Interviewer: The target is a DUF4262 domain-containing protein from Oscillospiraceae: MKEELTMNNAVNWIYHYVSNNVKCDICGKEENKLPDYVCDAHTHGMNKYSHLEFQVVIDYGPKEVGRLLNIMGIKVRDGERFKSGDRIKGLYLDCDVELREIPDTCGTPVLRIIIPDRENKWPEESGYPYNMQMLATQALYTFKKTE

The starting minibinder is: RPDFSNPKSFDEMSLFEQFHILLAVMVSRGLTPEERAEYLKVKKKLAEKGYKIEIPAENLKKIEENSQ

Predicted complex (target, then binder):
Amino acid sequence: MKEELTMNNAVNWIYHYVSNNVKCDICGKEENKLPDYVCDAHTHGMNKYSHLEFQVVIDYGPKEVGRLLNIMGIKVRDGERFKSGDRIKGLYLDCDVELREIPDTCGTPVLRIIIPDRENKWPEESGYPYNMQMLATQALYTFKKTE
Amino acid sequence: RPDFSNPKSFDEMSLFEQFHILLAVMVSRGLTPEERAEYLKVKKKLAEKGYKIEIPAENLKKIEENSQ
């Protein structure tokens, strides 16, 4: 797959959007299934600013999750630094989000953008799919079948 | 914000979705006895279908904390 330059040329990172049974072109893994309404959208390139990558796992679609990731990337480019527990205003009119450090599929920490549900409950108190944000990234993917 | 206009009941979900939901609840607050019975049933059904269940260490640690 050719990497799409949907991120405009003004940014120095890319993001990948993995949803449902989509094969990751970087790792080449097959049978990467995610639950409905769950994605693995994450940045590559925040290391240029000595910063953790960002991730979104609520599948609001590639355009919306990309918007969130790019806003956070721009903030880092412009000098902001983020850590687990930070509350971020301004991504949505009706709620804040919270950053949480969560391991990716390789065990490397990323900052997941935790989105509360429509009743503004955090994942500890929300239902599907928002409660999926409690799971480490590897646990979001379906299990391999023994052969 | 976008919303999810087609909510499923738990019984309408696949075994994978049921497992993931119960796992998330277990990581967040722990399971009631009824929920734990359901978790074990779903886990058993997945194993019978030949799936290998691996829970990341970070989630296992949280599960253990919630059982205290």

Designer: All structures and binding effects here are computed predictions, not experimental measurements.

Interviewer: Does changing the binder's proline 7 to isoleucine improve the fit?

Designer: Yes, predicted binding improves. This loop proline has no steady contact, whereas isoleucine reaches target Tyr37 and Tyr128, whose rings likely suit its nonpolar branches. This candidate becomes the parent.

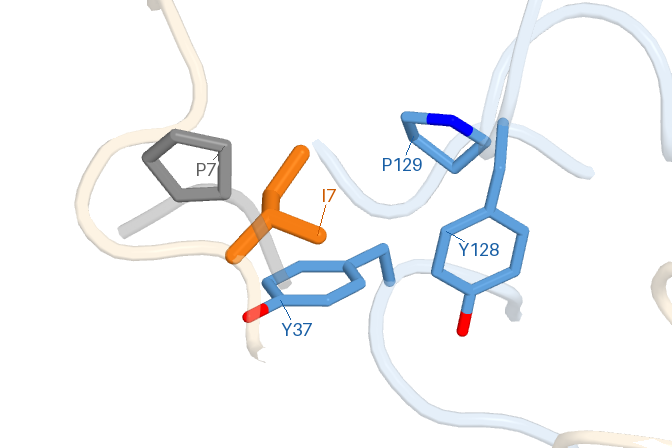
Proline 7 to isoleucine (old side chain gray, new orange) with target Tyr37, Tyr128 and Pro129 (blue). Here and below, any dashes link polar atoms that lie close in one sampled model; some don't hold up in repeat predictions, and the text doesn't count them.

Interviewer: How's binding affected by isoleucine 21 to methionine, leucine 23 to glutamate and valine 25 to histidine?

Designer: Negatively, in the prediction, so the parent stays. In the first helix, positions 21 and 23 still meet target Tyr128 and Leu135, and histidine gains a hydrogen bond to target Asn131. Charge against that leucine may hurt, as may two hydrogen bonds lost elsewhere.

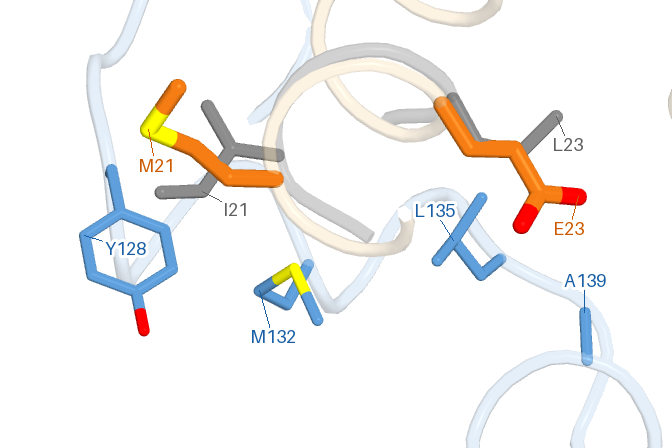
Isoleucine 21 to methionine and leucine 23 to glutamate, with target Tyr128 and Leu135.

Interviewer: What happens when the binder carries phenylalanine 4 to threonine and isoleucine 21 to leucine?

Designer: Binding is expected to deteriorate. The loop phenylalanine nestles among target Tyr37, Ile58, Tyr60, Pro129 and Tyr130; threonine only touches Tyr60 and hydrogen-bonds to Tyr130. Leucine merely grazes target Tyr128, so both edits may cost nonpolar packing.

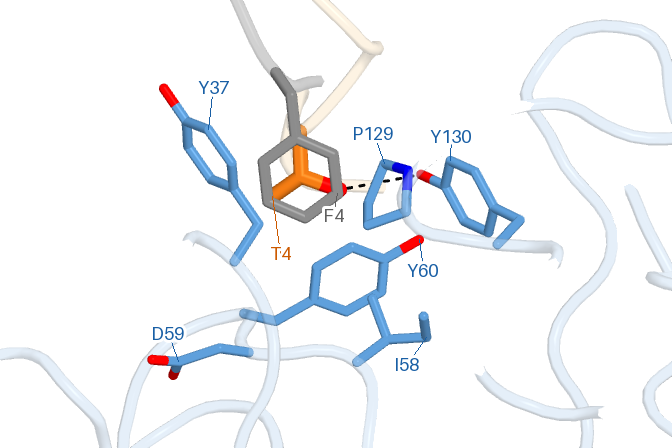
Phenylalanine 4 to threonine, with target Tyr37, Tyr60 and Tyr130.

Interviewer: Do proline 2 to leucine and leucine 23 to aspartate improve complementarity?

Designer: No, predicted binding worsens greatly. The original residues rest on target Tyr60 and Leu135 respectively, but no reliable binding geometry emerges to show what replaces those contacts.

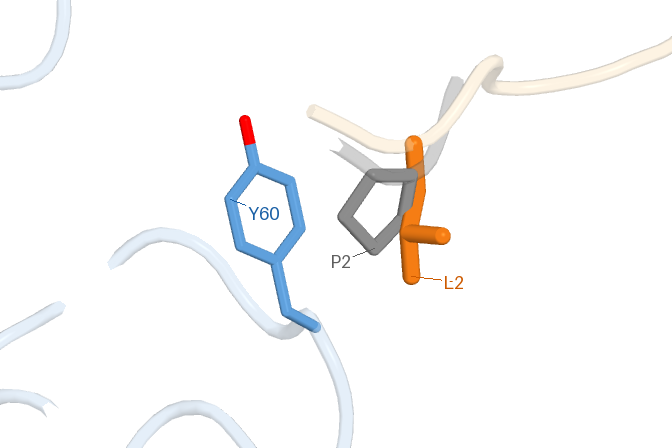
Proline 2 to leucine, with target Tyr60.

Interviewer: How's binding affected by methionine 13 to isoleucine and alanine 24 to isoleucine?

Designer: Very negatively, with no dependable complex predicted. The loop methionine touches target Tyr128, and the helical alanine sits against target Asn131, Met132 and Leu135. Crowding at 24 is one possible cause.

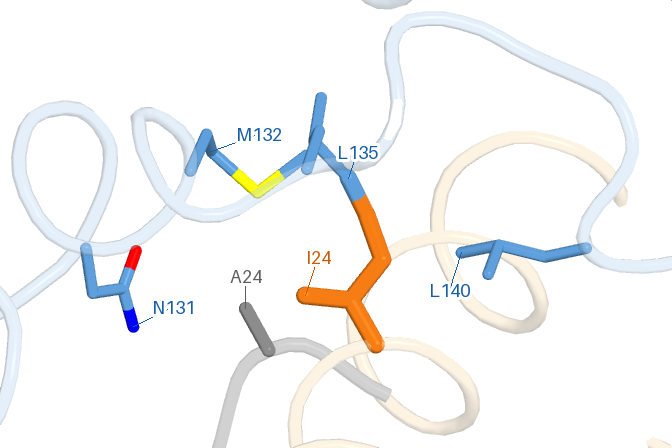
Alanine 24 to isoleucine, with target Asn131, Met132 and Leu135.

Interviewer: What happens with aspartate 3 to asparagine, isoleucine 7 to valine and alanine 24 to serine?

Designer: Predicted binding deteriorates sharply, and the binder's placement becomes uncertain. The aspartate only brushes target Arg118. Valine might fall short of target Tyr37 and Tyr128, while serine's hydroxyl may sit poorly by target Met132 and Leu135.

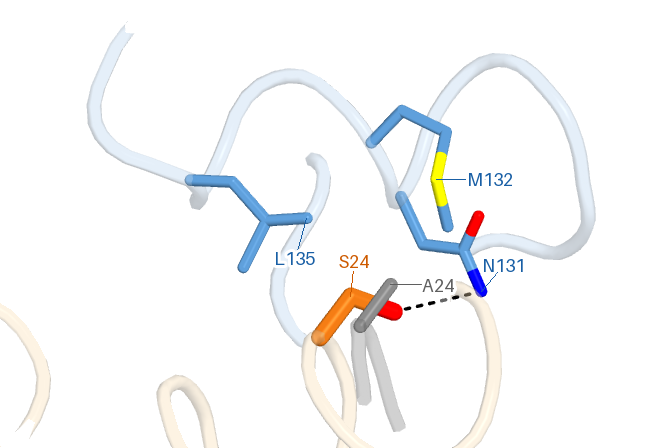
Alanine 24 to serine, with target Asn131, Met132 and Leu135.

Interviewer: Do phenylalanine 16 to glutamate, glutamate 17 to glutamine and lysine 52 to glutamate improve the fit?

Designer: No, computed binding is far worse. Glutamine removes a like charge near target Asp36 and hydrogen-bonds to target Tyr128, and position 52 keeps its contacts. But position 16 now presses a charge against target Phe143, and binder His20 loses its hydrogen bonds, which may outweigh those gains.

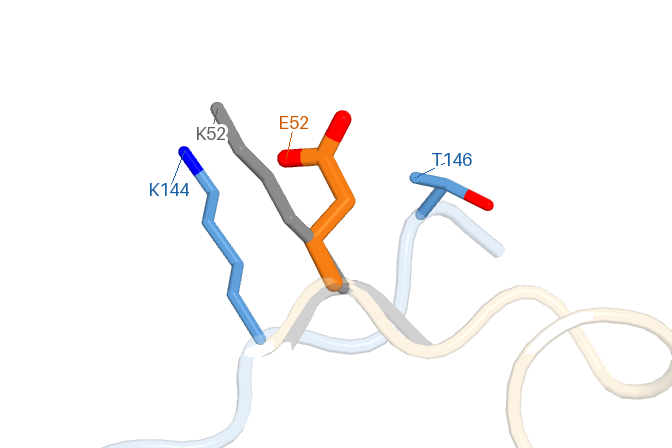
Lysine 52 to glutamate, with target Lys144 and Thr146, the parent overlaid on the new pose.

Interviewer: How's binding affected by proline 2 to threonine and phenylalanine 4 to tyrosine?

Designer: Very negatively, and the modelled arrangement is unreliable. Both original residues touch target Tyr60. Losing proline may loosen the loop, or the added hydroxyl may not fit among the target's tyrosines.

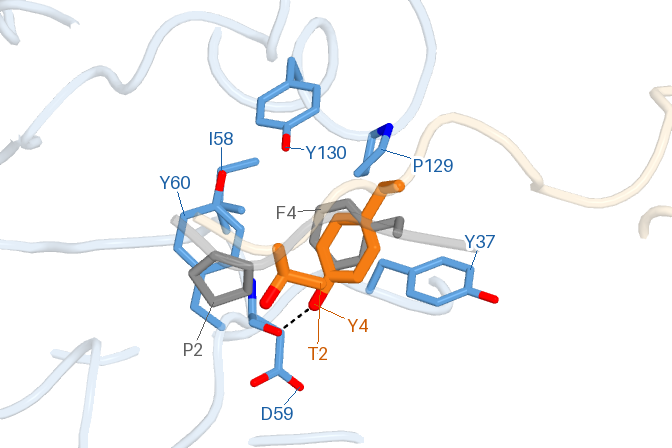
Proline 2 to threonine and phenylalanine 4 to tyrosine, with target Tyr37, Tyr60 and Tyr130.

Interviewer: What happens with phenylalanine 4 to isoleucine alone?

Designer: Predicted binding stays about level. Isoleucine holds target Tyr37, Tyr60 and Pro129 but gives up Ile58 and Tyr130, while contacts appear elsewhere. Nonpolar bulk without a ring seems sufficient, though the parent keeps phenylalanine.

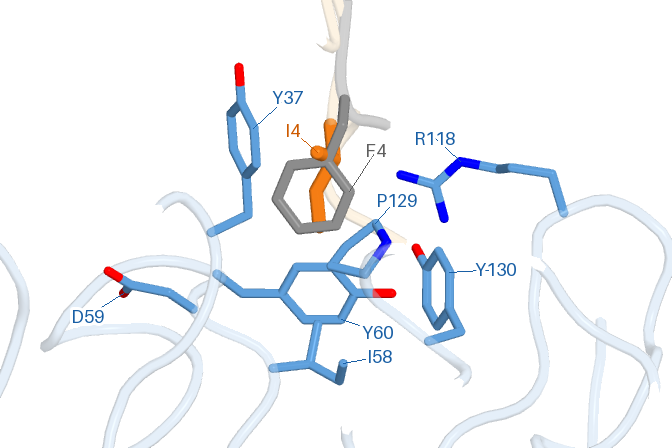
Phenylalanine 4 to isoleucine, with target Tyr37, Tyr60 and Pro129.

Interviewer: Do leucine 15 to tyrosine and asparagine 59 to glutamine improve complementarity?

Designer: Yes, predicted binding improves, and both join the parent. Their own contacts don't explain it: position 15 makes no steady ones, and either amide at 59, in the third helix, hydrogen-bonds to the backbone of target Met134 and Ala136. Among shifts elsewhere, binder Glu17 gains contacts with target Tyr128 and the Asp36 backbone.

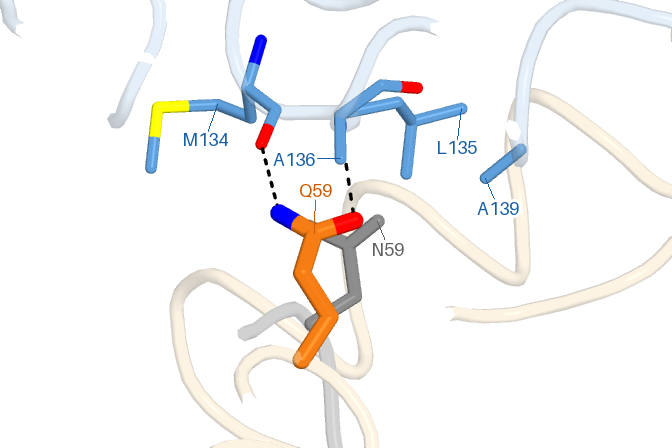
Asparagine 59 to glutamine, with target Met134, Leu135 and Ala136.

Interviewer: How's binding affected by phenylalanine 16 to glutamate, histidine 20 to isoleucine and isoleucine 53 to glutamine?

Designer: Very negatively, by prediction. Isoleucine cannot make histidine's hydrogen bonds from the first helix to the backbone of target Ala139 and Leu140. Position 16 trades target Lys33 and Thr142 for Phe143, and loop position 53 releases target Ala139 and Thr142. Each could contribute.

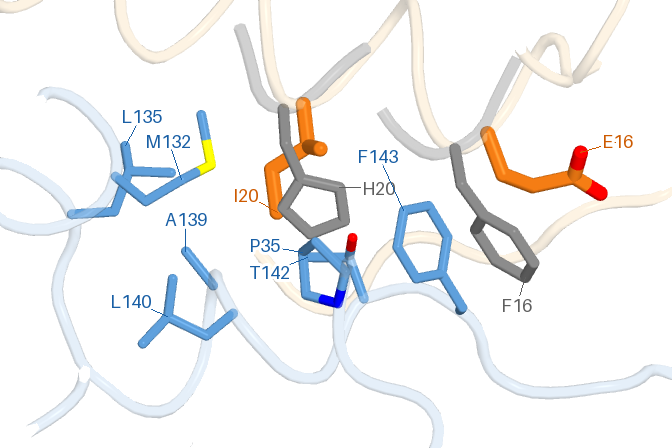
Histidine 20 to isoleucine and phenylalanine 16 to glutamate, with target Ala139, Leu140 and Phe143.

Interviewer: What happens with isoleucine 21 to threonine?

Designer: Binding is expected to deteriorate. Isoleucine lies against target Tyr128 and Met132, which the smaller, polar threonine hardly reaches. That patch seems to want close nonpolar contact.

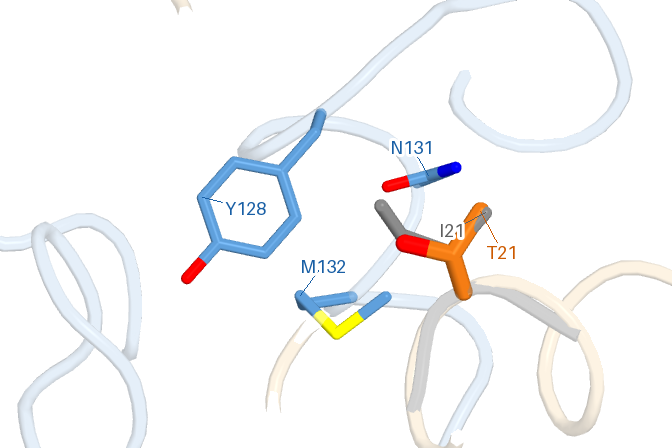
Isoleucine 21 to threonine, with target Tyr128 and Met132.

Interviewer: Do leucine 23 to tyrosine and tyrosine 51 to serine improve the fit?

Designer: No, modelled binding worsens markedly. Position 23 keeps target Leu135 and adds Ala139, but serine exchanges target Thr142 and Lys144 for Phe143. Neighbouring binder Gly50 loses its backbone bond to target Lys145, suggesting a poorer hold on the target's tail.

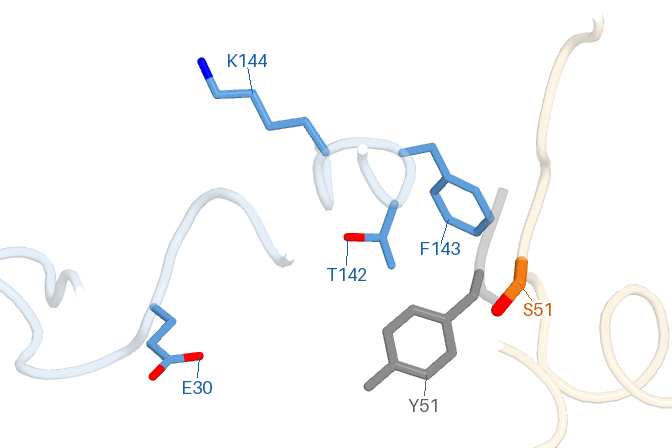
Tyrosine 51 to serine, with target Thr142, Phe143 and Lys144.

Interviewer: How's binding affected by histidine 20 to leucine, serine 28 to glutamine and glutamine 59 to serine?

Designer: Very negatively, the prediction says. Position 28 gains packing against target Glu124 and Met134, but positions 20 and 59 both lose their hydrogen bonds to the target backbone, which plausibly matter more.

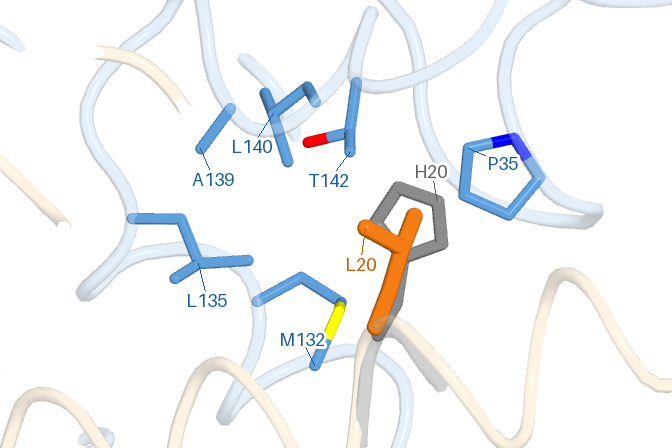
Histidine 20 to leucine, with target Pro35, Ala139 and Leu140.

Interviewer: What happens with phenylalanine 16 to aspartate and leucine 23 to tryptophan?

Designer: Predicted binding deteriorates steeply. Aspartate leaves target Lys33 and bonds to the Phe143 backbone, while tryptophan spreads from target Leu135 to Ala139 and Phe143. Yet binder Glu17 loses its hold on target Asp36 and Tyr128, perhaps because the helix shifts.

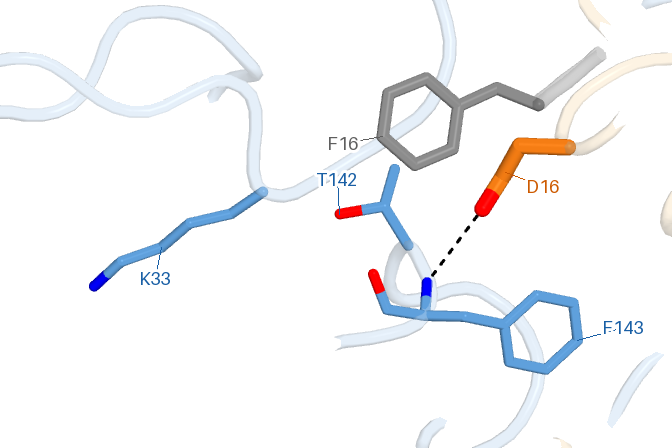
Phenylalanine 16 to aspartate, with target Lys33, Thr142 and Phe143.

Interviewer: Do leucine 23 to arginine and lysine 52 to valine improve complementarity?

Designer: No, computed binding is much worse, and the contacts hardly explain it. Valine keeps the backbone bond to target Phe143 and removes a like charge near target Lys145. Arginine still touches target Leu135, though its charge may be unwelcome there.

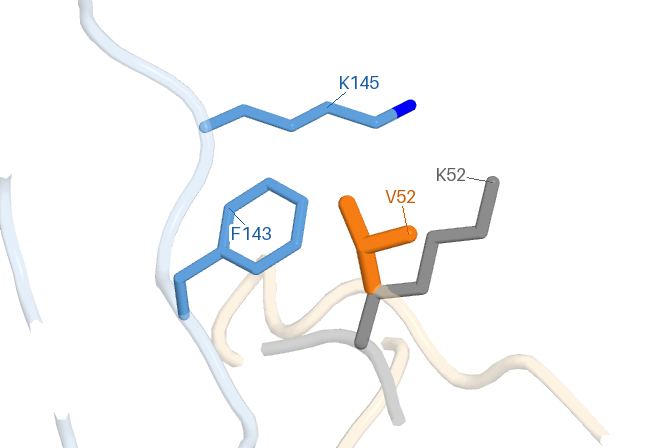
Lysine 52 to valine, with target Phe143 and Lys145.

Interviewer: How's binding affected by glycine 50 to proline and glutamate 54 to isoleucine?

Designer: Very negatively, as modelled. These loop positions lose their hydrogen bonds to target Lys145 and Gln138 respectively. That plausibly reflects proline's restricted backbone and missing amide hydrogen, and isoleucine's lack of a polar side chain.

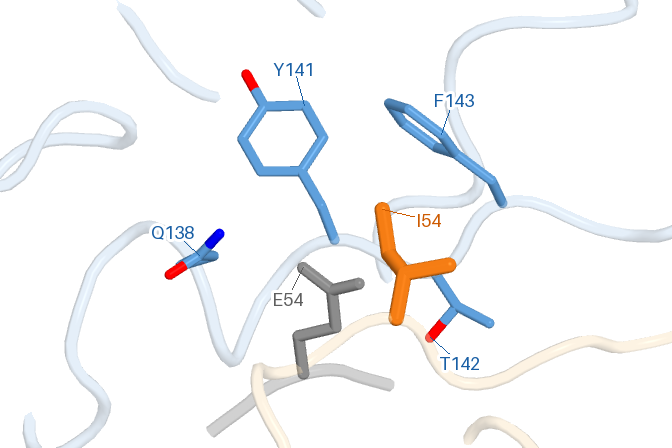
Glutamate 54 to isoleucine, with target Gln138, Thr142 and Phe143.

Interviewer: What happens with arginine 1 to proline, serine 28 to alanine and lysine 49 to arginine?

Designer: Binding is expected to improve, and all three enter the parent. Proline gives up arginine's salt bridge to target Asp94, but keeps target Tyr92 and Cys95, adds Tyr60 and removes a like charge beside target Arg118. This aromatic patch may suit a compact ring. Positions 28 and 49 still only skim the target, though their contribution can't be excluded.

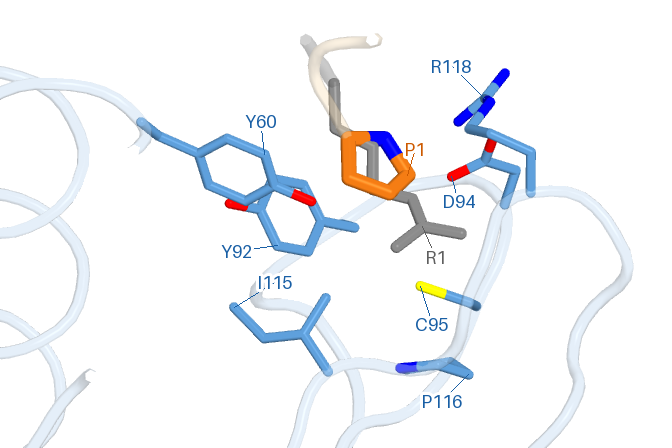
Arginine 1 to proline, with target Tyr60, Tyr92, Asp94 and Arg118.

Interviewer: Do tyrosine 51 to histidine and glutamine 59 to arginine improve the fit?

Designer: No, predicted binding worsens greatly, leaving no trustworthy geometry. The edits may disturb tyrosine's packing on target Thr142 and Lys144, or glutamine's bonds to target Met134 and Ala136.

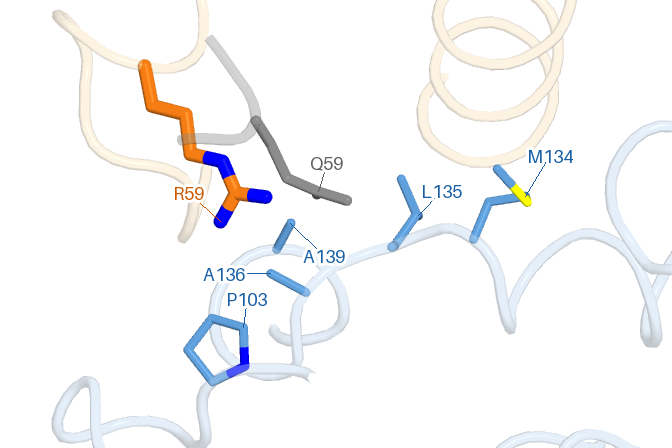
Glutamine 59 to arginine, with target Met134 and Ala136, the candidate overlaid on the parent's pose.

Interviewer: Which design is best overall?

Designer: The one combining proline 7 to isoleucine, leucine 15 to tyrosine, asparagine 59 to glutamine, arginine 1 to proline, serine 28 to alanine and lysine 49 to arginine. Its interface is confidently modelled, with predicted binding far better than at the start.

Its sequence is: PPDFSNIKSFDEMSYFEQFHILLAVMVARGLTPEERAEYLKVKKKLAERGYKIEIPAEQLKKIEENSQ

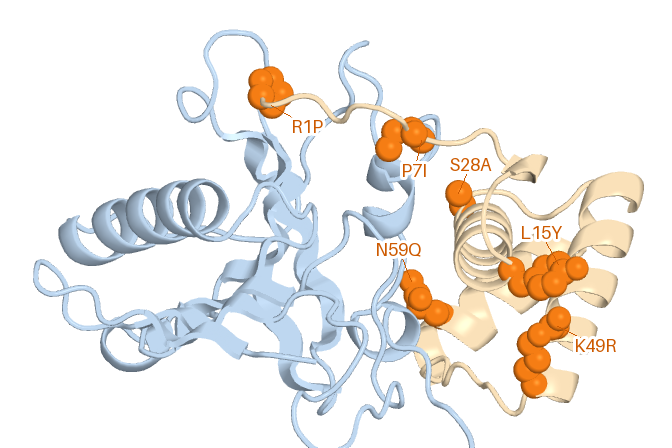
The final complex, target pale blue and binder pale orange, with side chains changed from the start as orange spheres.

Interviewer: What does this target want from a binder?

Designer: The predictions favor a nonpolar opening loop against the target's tyrosines: prolines at 1 and 2, phenylalanine or isoleucine at 4, and isoleucine at 7. In the first helix, they favor binder His20 bonding to the target backbone, Ile21 against target Tyr128 and Met132, and Leu23 and a small Ala24 against target Leu135. Further along, they favor binder Gly50 through Glu54 gripping the target's tail, and an amide at 59 bonding to target Met134 and Ala136.

They disfavor threonine at 21, acids at 16, charged or aromatic residues at 23, larger side chains at 24, and giving up the hydrogen bonds at 20, 50 and 59. Only positions 4, 7 and 21 are edited alone, so the other preferences are inferred from combinations.